Tuning a helical minibinder against a bacterial thioredoxin

The starting design was an 82-residue, three-helix minibinder that laid its second and third helices against a thioredoxin from a Lentisphaerota bacterium. All structures and outcomes here were computed, so the judgments about binding come from modelled interfaces and not from measurement.

Target: MASIKEWDVKSFEEATASGVALVDFFAVWCGPCKMMMSVLEEAVAEFDESQVKVGKINIDECRELAVQYGIRTIPTFILFKDGQVADKLIGVQSRKALTNMIAGALE

Starting binder: SNSSEEIRRLAREYQEYVSEEFSRAFRRRGGDSDRLELMYNNFKYYLEEARRYAREGDLELALELVESSYEDFIDFLEKMAQ

This is the structural model for those sequences.
Amino acid sequence: MASIKEWDVKSFEEATASGVALVDFFAVWCGPCKMMMSVLEEAVAEFDESQVKVGKINIDECRELAVQYGIRTIPTFILFKDGQVADKLIGVQSRKALTNMIAGALE
Amino acid sequence: SNSSEEIRRLAREYQEYVSEEFSRAFRRRGGDSDRLELMYNNFKYYLEEARRYAREGDLELALELVESSYEDFIDFLEKMAQ
Repeated sequence: MASIKEWDVKSFEEATASGVALVDFFAVWCGPCKMMMSVLEEAVAEFDESQVKVGKINIDECRELAVQYGIRTIPTFILFKDGQVADKLIGVQSRKALTNMIAGALE
Repeated sequence: SNSSEEIRRLAREYQEYVSEEFSRAFRRRGGDSDRLELMYNNFKYYLEEARRYAREGDLELALELVESSYEDFIDFLEKMAQ
């Protein structure tokens, strides 16, 4: 069962370099980000760790990543496939939107 | 009026107050201007999302987004003032 890990720049780069990875860009002050944590946990639980690597990036601690990926609103969910951005969801999302995003990358 | 109209009115009132406070804080410029802008952008985004959810009839989520995004911004301003 896949789990959500907190990444720094190095572990983000390692995790997103290949395969399928989902990244939650967040901040500790962000109310909507807190709302989405349980939703993301539920969505991720439908997948195995071998299918998708899931992590979160604190934009206050990893500002270079927030700049690099143009994060202007949080949470922002970015799906990587084989080292490339494959999909993006901004803001509060349903569990189904997140599971569909992951499933689409696994096809 | 009903709950949808009340949520839109609250969103307007919060937007007016927050935009005034943002302008005031931005003119003072602090070491956290990037964070101030991000928090203001987040507030504006979720107000617009709240209006959309209210139109779609998801009034509980709409209200939650209005209130939580407002609180996030106001809490940040209070911490800046300390």

From the binder's second helix, R35, L38 and M39 gathered around target W29, with R35 also forming a salt bridge to target D60. Further along, binder N42 and Y46 hydrogen-bonded to the backbone of target I74, and binder Y45 to that of target I90. From the third helix, E64 and L65 rested on target M35, while D72 lay against target W29 and C30 and hydrogen-bonded to the backbone of target G31. Each step mutated the current lead, initially this design, and was compared with it.

The first step, R35K, changed the binder arginine that leaned on target W29 and paired with D60. Affinity was expected to stay about the same. Lysine kept both interactions, suggesting that either long, positive side chain could serve here. The starting design remained the lead.

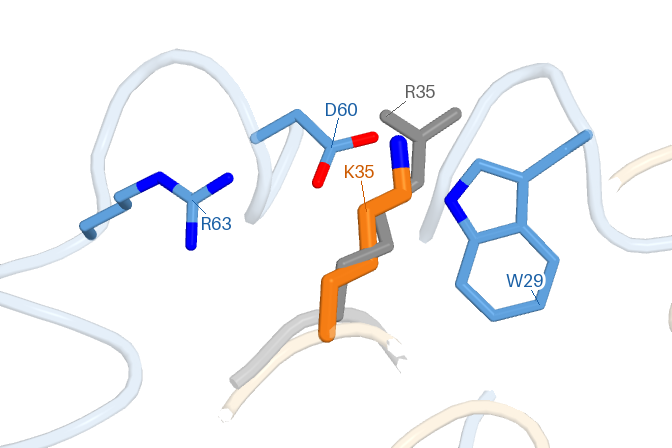
R35K near target W29, D60 and R63, with the old side chain in gray, the new one in orange and target residues in blue. Each close-up shows one of several predicted models, with close polar atoms joined by dashes; some don't hold up in repeat predictions, and the text doesn't count them.

Next came N42Y with Y45L. Binder N42 had touched target T73 and bonded to the I74 backbone, while Y45 had covered target T73, I90 and G91 and bonded to the I90 backbone. The pair was expected to reduce affinity sharply, and the variant had no reliable placement on the target. A tyrosine may be too large for the asparagine's space, and leucine has no hydroxyl to offer a backbone, but the two effects could not be separated.

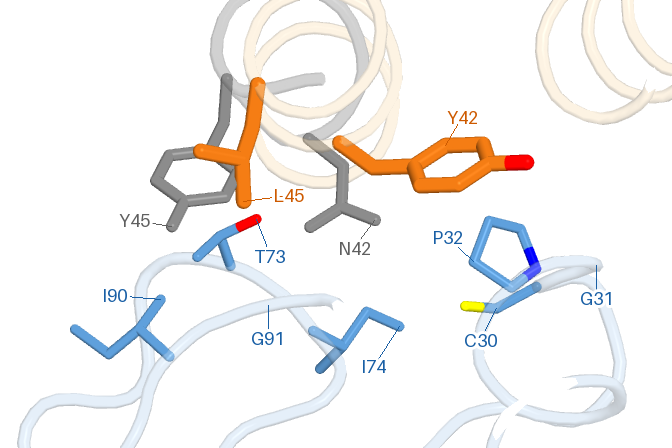
N42Y and Y45L, with target P32, T73, I74, I90 and G91 among the residues drawn.

M39A and S68A shortened a binder methionine that lay on target W29 and a serine that only grazed target P32 and M35. Together they were expected to enhance affinity, and this became the current lead. A39 still reached W29, while A68 made no consistent contact. Binder L38 added contacts with target I71 and I74, and binder D32 paired with target R63, although Y45 let go of I90 and Y46 lost its packing on I74. Smaller, helix-favoring side chains may have let the binder settle differently, but neither mutation could be credited alone.

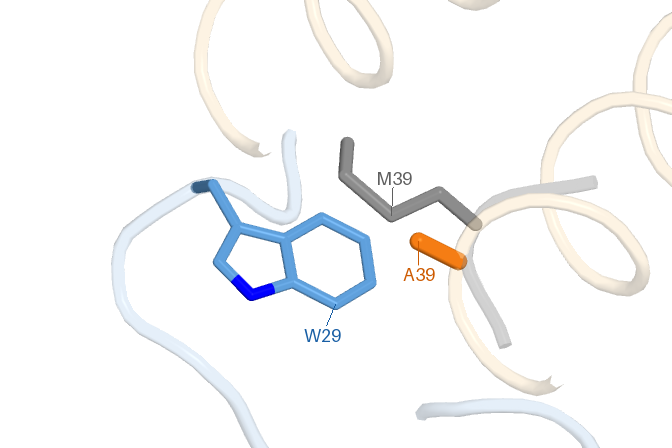
M39A beside target W29.

The following step combined Y46A and D75W. Binder Y46 had been sitting on target P32 and bonding to the I74 backbone, and D75 had been touching target W29. This was expected to hurt badly, and no dependable bound pose emerged. Removing the tyrosine ring could have left a hollow, and the added tryptophan could have crowded W29.

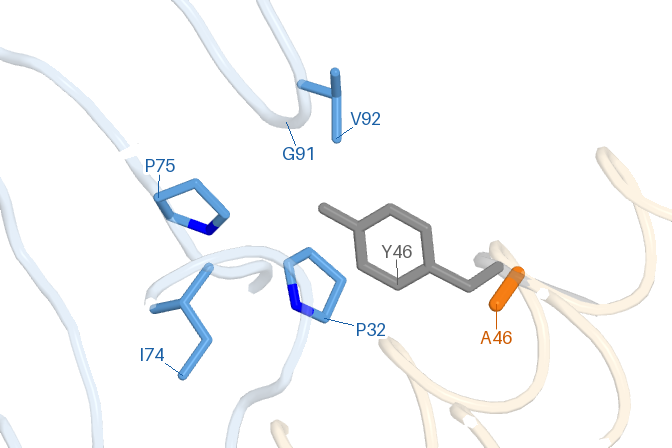
Y46A near target P32, I74, P75, G91 and V92, with the variant laid onto the earlier design's pose.

E37D and L38Y altered neighbors on the binder's second helix. E37 scarcely reached target R72, whereas L38 was nestled among target W29, I59, I71, R72 and I74. A large reduction in affinity was expected, and the binder could not be placed with confidence. The likelier cause was a rigid tyrosine ring in a largely hydrophobic recess that had accommodated leucine, though that mutation was not tried alone.

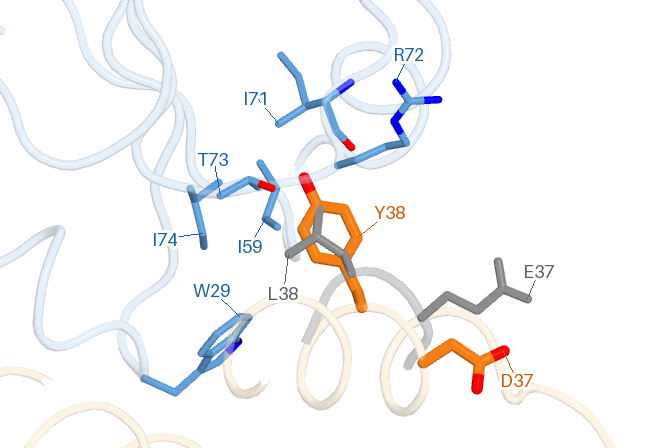
L38Y and E37D, with target W29, I59, I71, R72, T73 and I74.

F76H exchanged a phenylalanine on the binder's third helix that rested against target W29. It was expected to enhance affinity greatly and gave a new lead. Histidine stayed on W29, binder Y45 recovered its packing and hydrogen bond at target I90, and Y46 reached target G91. The D32 salt bridge went, as did the contacts of L38 with I71 and N42 with W29. A smaller, more polar ring may suit this edge of the interface, although the contacts did not fully explain so large a gain.

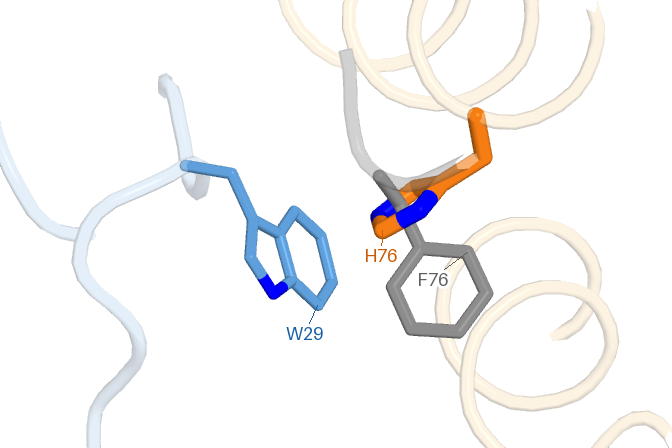
F76H beside target W29.

Y46A was then tried by itself. In the current lead, this binder tyrosine lay against target P32, G91 and V92 and bonded to the backbones of I74 and V92. The mutation was expected to hurt severely, leaving no trustworthy pose. Alanine can neither cover a proline ring nor reach those backbone groups, so the tyrosine appeared to be an anchor. Its loss could have been enough to explain the earlier result with D75W.

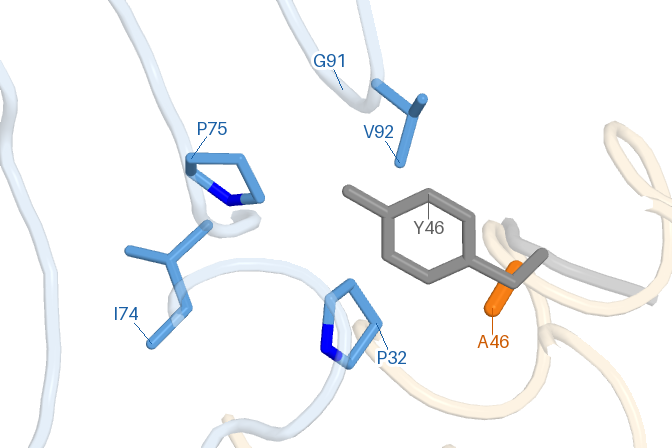
Y46A with target P32, I74, P75, G91 and V92.

R35K returned alongside L59P. Binder R35 now paired with target D60 while lying near the like-charged target R63, and L59, early in the binder's third helix, had no steady contact. The combination was expected to reduce affinity. Lysine touched D60 without the salt bridge, proline stayed clear of the target, and binder L65 picked up target P32. Since R35K had been neutral before, the proline was the stronger suspect, though the lost ion pair might have contributed.

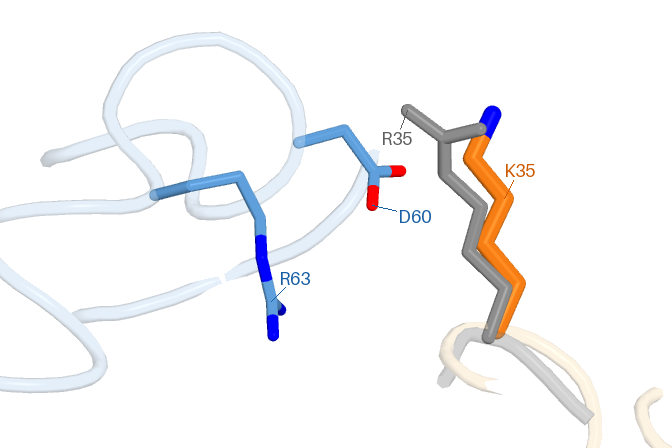
R35K with target D60 and R63.

S3P and E6L lay in the binder's N-terminal loop and first helix, where neither original residue engaged the target. These mutations were expected to hurt. The replacements made no lasting contact either, so the interface offered no explanation; an effect on the start of the helix was possible.

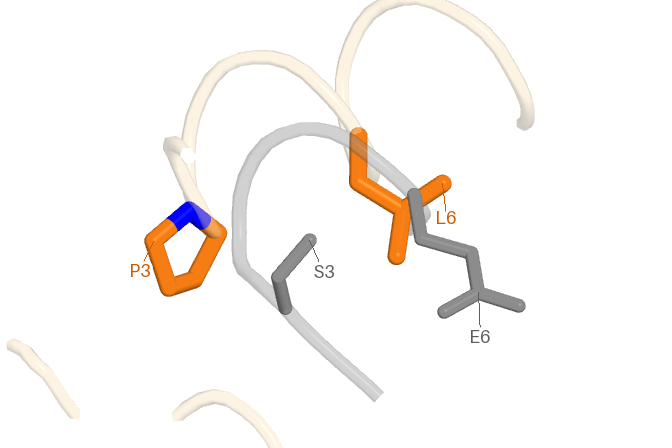
S3P and E6L, with no target residue close enough to be drawn.

D34T and R35Q took away adjacent binder charges, which had formed salt bridges with target R63 and D60 respectively. Expected affinity was essentially unchanged, and the lead was retained. Threonine only brushed R63, while glutamine hydrogen-bonded to D60. The salt bridges thus seemed dispensable as a pair, perhaps because water competes for such charges, or because removing the arginine also eased repulsion from R63.

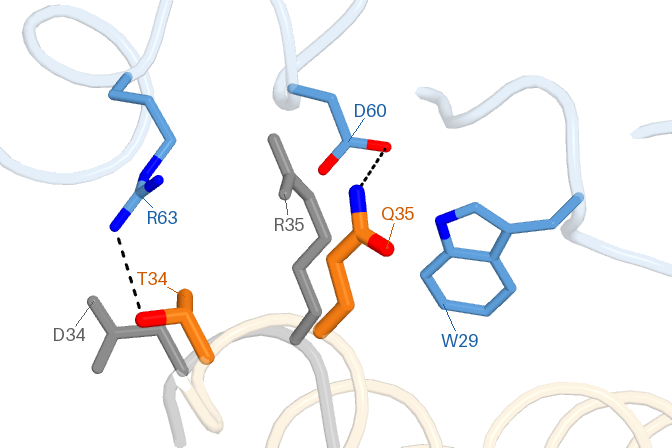
R35Q and D34T near target W29, D60 and R63.

N41K replaced a binder asparagine that made only glancing contact with target R72. The step was expected to reduce affinity substantially. Lysine brought a positive charge close to that arginine, and binder N42 lost its contact with target T73, though Y46 gained packing on I74. Repulsion was the natural reading: even a position that contributes little contact can be sensitive to charge.

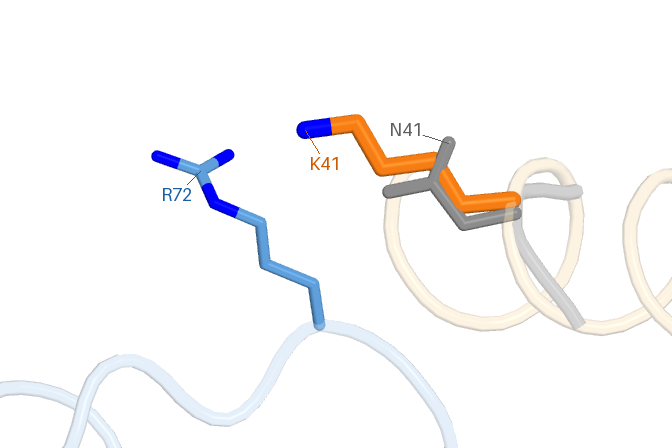
N41K beside target R72.

D58N neutralized an aspartate in the loop between the binder's second and third helices, where it had no regular contact with the target. It was expected neither to help nor to hurt, and was not kept. The similarly sized asparagine also stayed out of the interface, so this charge apparently mattered little.

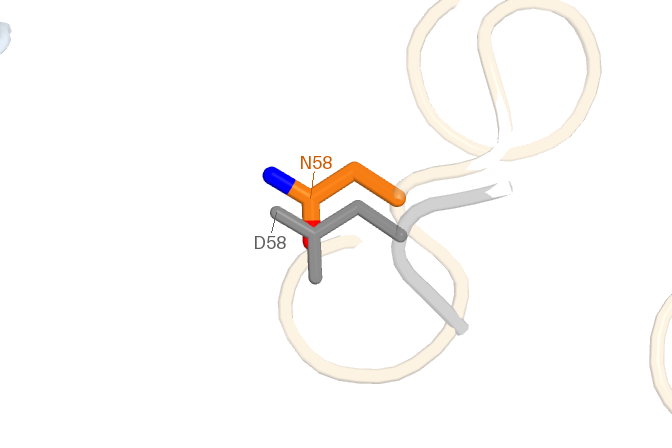
D58N, with no target residue within drawing range.

Next door, L59P was tested alone, again replacing a binder leucine that did not engage the target. A reduction in affinity was expected. Proline made no contact itself, while binder Y45 gained target G91 and L65 gained target P32. Those additions did not account for the loss. Proline lacks a backbone amide hydrogen and may have distorted the third helix, which would also fit its result alongside R35K.

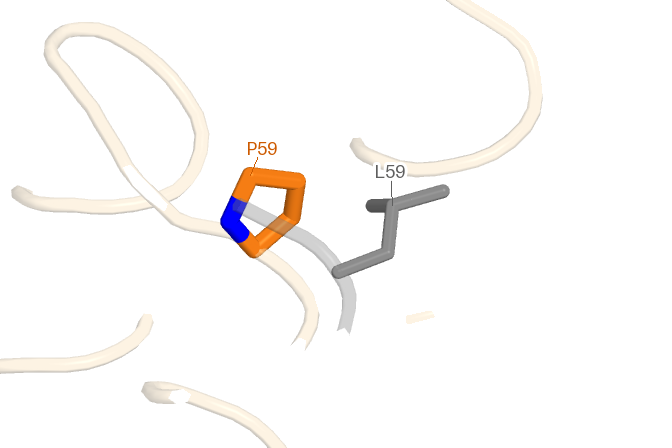
L59P, with no target residue near enough to show.

R35I and D72Y came together. Binder R35 had paired with target D60 near R63, and binder D72 had touched target W29 and C30 while bonding to the G31 backbone. The step was expected to help and became the current lead. Isoleucine rested on D60, and tyrosine spread across target W29, C30, G31 and K34 without the old hydrogen bond. Binder N42 shifted its packing from T73 and I74 to W29, Y46 gained T73 and I74, and L38 lost I59. Broader coverage by the ring was a plausible benefit, but this step alone could not apportion the gain.

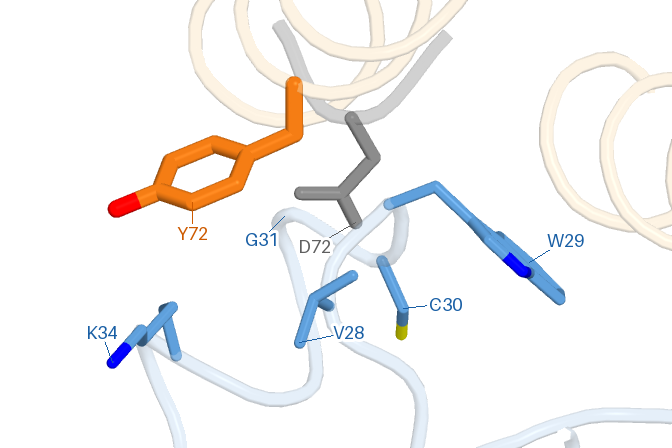
D72Y with target V28, W29, C30, G31 and K34, the old binder laid onto the new pose.

R29L changed an arginine at the end of the binder's first helix that made no sustained contact with the target. It was expected to hurt. Leucine made none either, but binder H76 lost target V28 and M80 lost target W29, while I35 gained target R63. The arginine may have helped position the third helix, an indirect effect that remained conjecture.

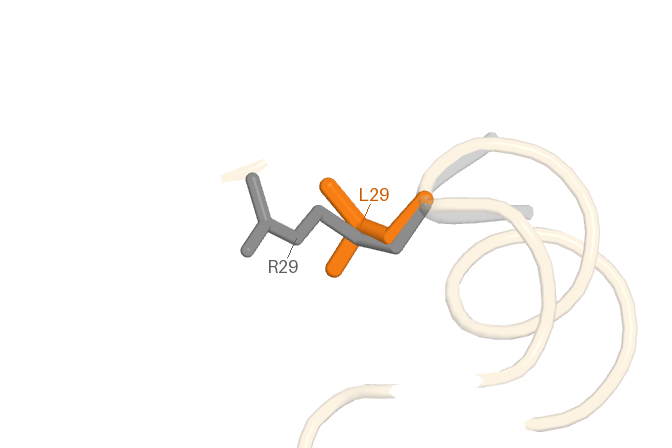
R29L, with no target residue close enough to appear.

Y72D restored the binder's original aspartate in place of the ring covering target W29, C30, G31 and K34, with I35 left in place. The reversal was expected to reduce affinity drastically. Aspartate kept W29 and C30 and recovered the G31 hydrogen bond, but no longer reached K34. Binder N42 moved back to T73 and I74, and L65 lost P32. This isolated the tyrosine's contribution and suggested that covering the patch was worth more than a hydrogen bond from a charged group that is costly to strip of water.

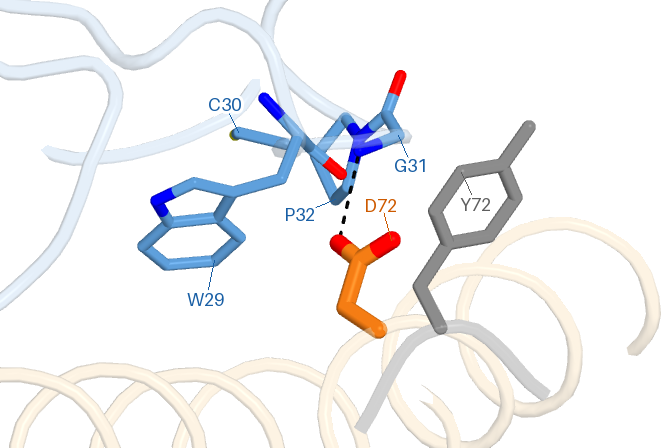
Y72D with target W29, C30, G31 and P32, the old binder laid onto the new pose.

A54I was then paired with Y72D, enlarging a noncontacting alanine on the binder's second helix and again removing the ring from the target's W29 to K34 patch. This was expected to hurt, though less dramatically than Y72D alone. Aspartate bonded to G31 as before, and I54 stayed off the target. Binder I35 gained W29 and L38 gained I59 and I74, while N42 lost W29 and Y46 lost packing on T73 and I74. The missing ring probably drove the loss; why isoleucine might soften it was unclear.

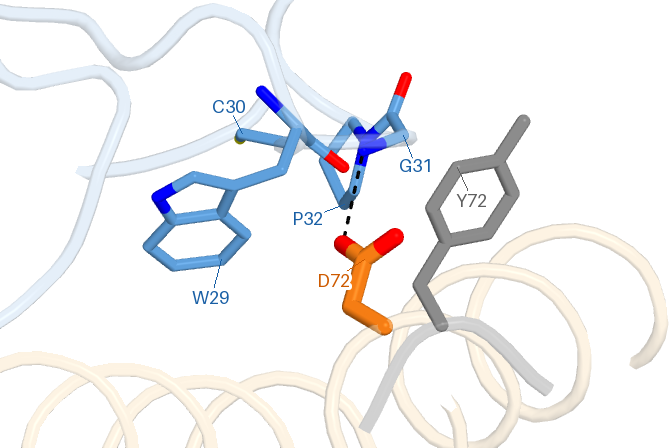
Y72D near target W29, C30, G31 and P32, with the old binder superposed on the new pose.

N42Y and Y72T replaced the binder asparagine that touched target W29 and bonded to the I74 backbone, along with the tyrosine over target W29, C30, G31 and K34. A steep drop in affinity was expected, and the model found no convincing pose. Threonine presumably could not match the ring's coverage. Both variants carrying N42Y had lost their pose, hinting at crowding there, but each carried another mutation.

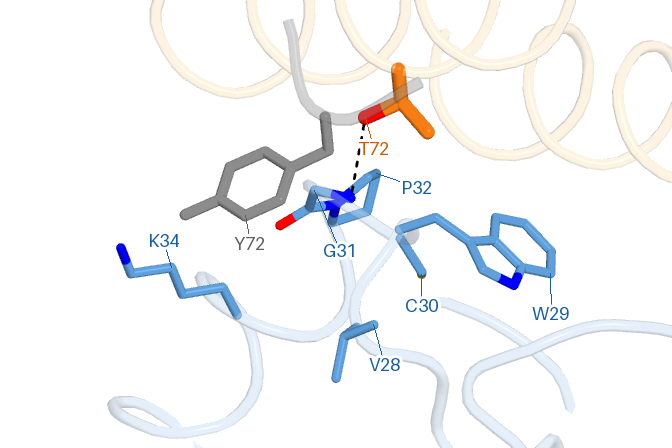
Y72T with target V28, W29, C30, G31, P32 and K34.

The best design overall was therefore the lead produced by R35I and D72Y, which also carried M39A, S68A and F76H. Its modelled interface was confident, and it was expected to enhance affinity greatly over the start.

Final binder: SNSSEEIRRLAREYQEYVSEEFSRAFRRRGGDSDILELAYNNFKYYLEEARRYAREGDLELALELVEASYEYFIDHLEKMAQ

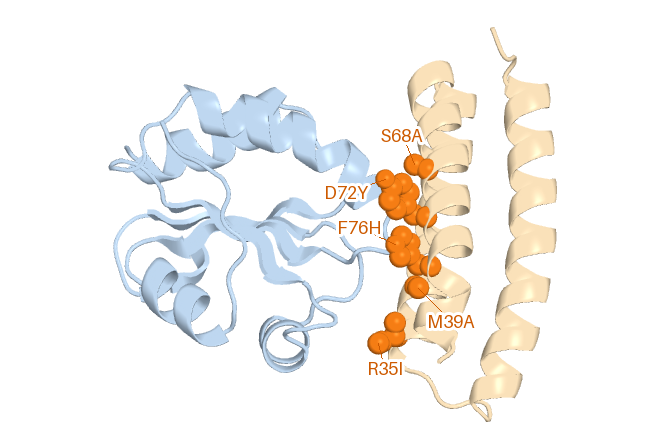
The final complex, with the target in pale blue, the binder in pale orange and side chains that differ from the start as orange spheres.

The predictions favored a binder that surrounds target W29, here with L38, A39, N42, Y72, H76 and M80, and covers target M35 with E64, L65 and A68. The clearest preferences were for tyrosine at binder 46, packing on target P32 and bonding to the I74 backbone; tyrosine over aspartate at 72, covering the target's W29 to K34 patch; and histidine over phenylalanine at 76. Alanines at 39 and 68 were favored as a pair. Keeping L38, N42 and Y45 looked prudent, though they were only changed in combinations, while position 35 seemed tolerant and did not require a salt bridge.

The same predictions argued against positive charge at binder 41 beside target R72, shrinking the tyrosines at 46 or 72, proline at 59, and probably bulky rings at 38 or 42. They also advised care away from the interface, where R29L and the S3P and E6L pair were expected to hurt without touching the target.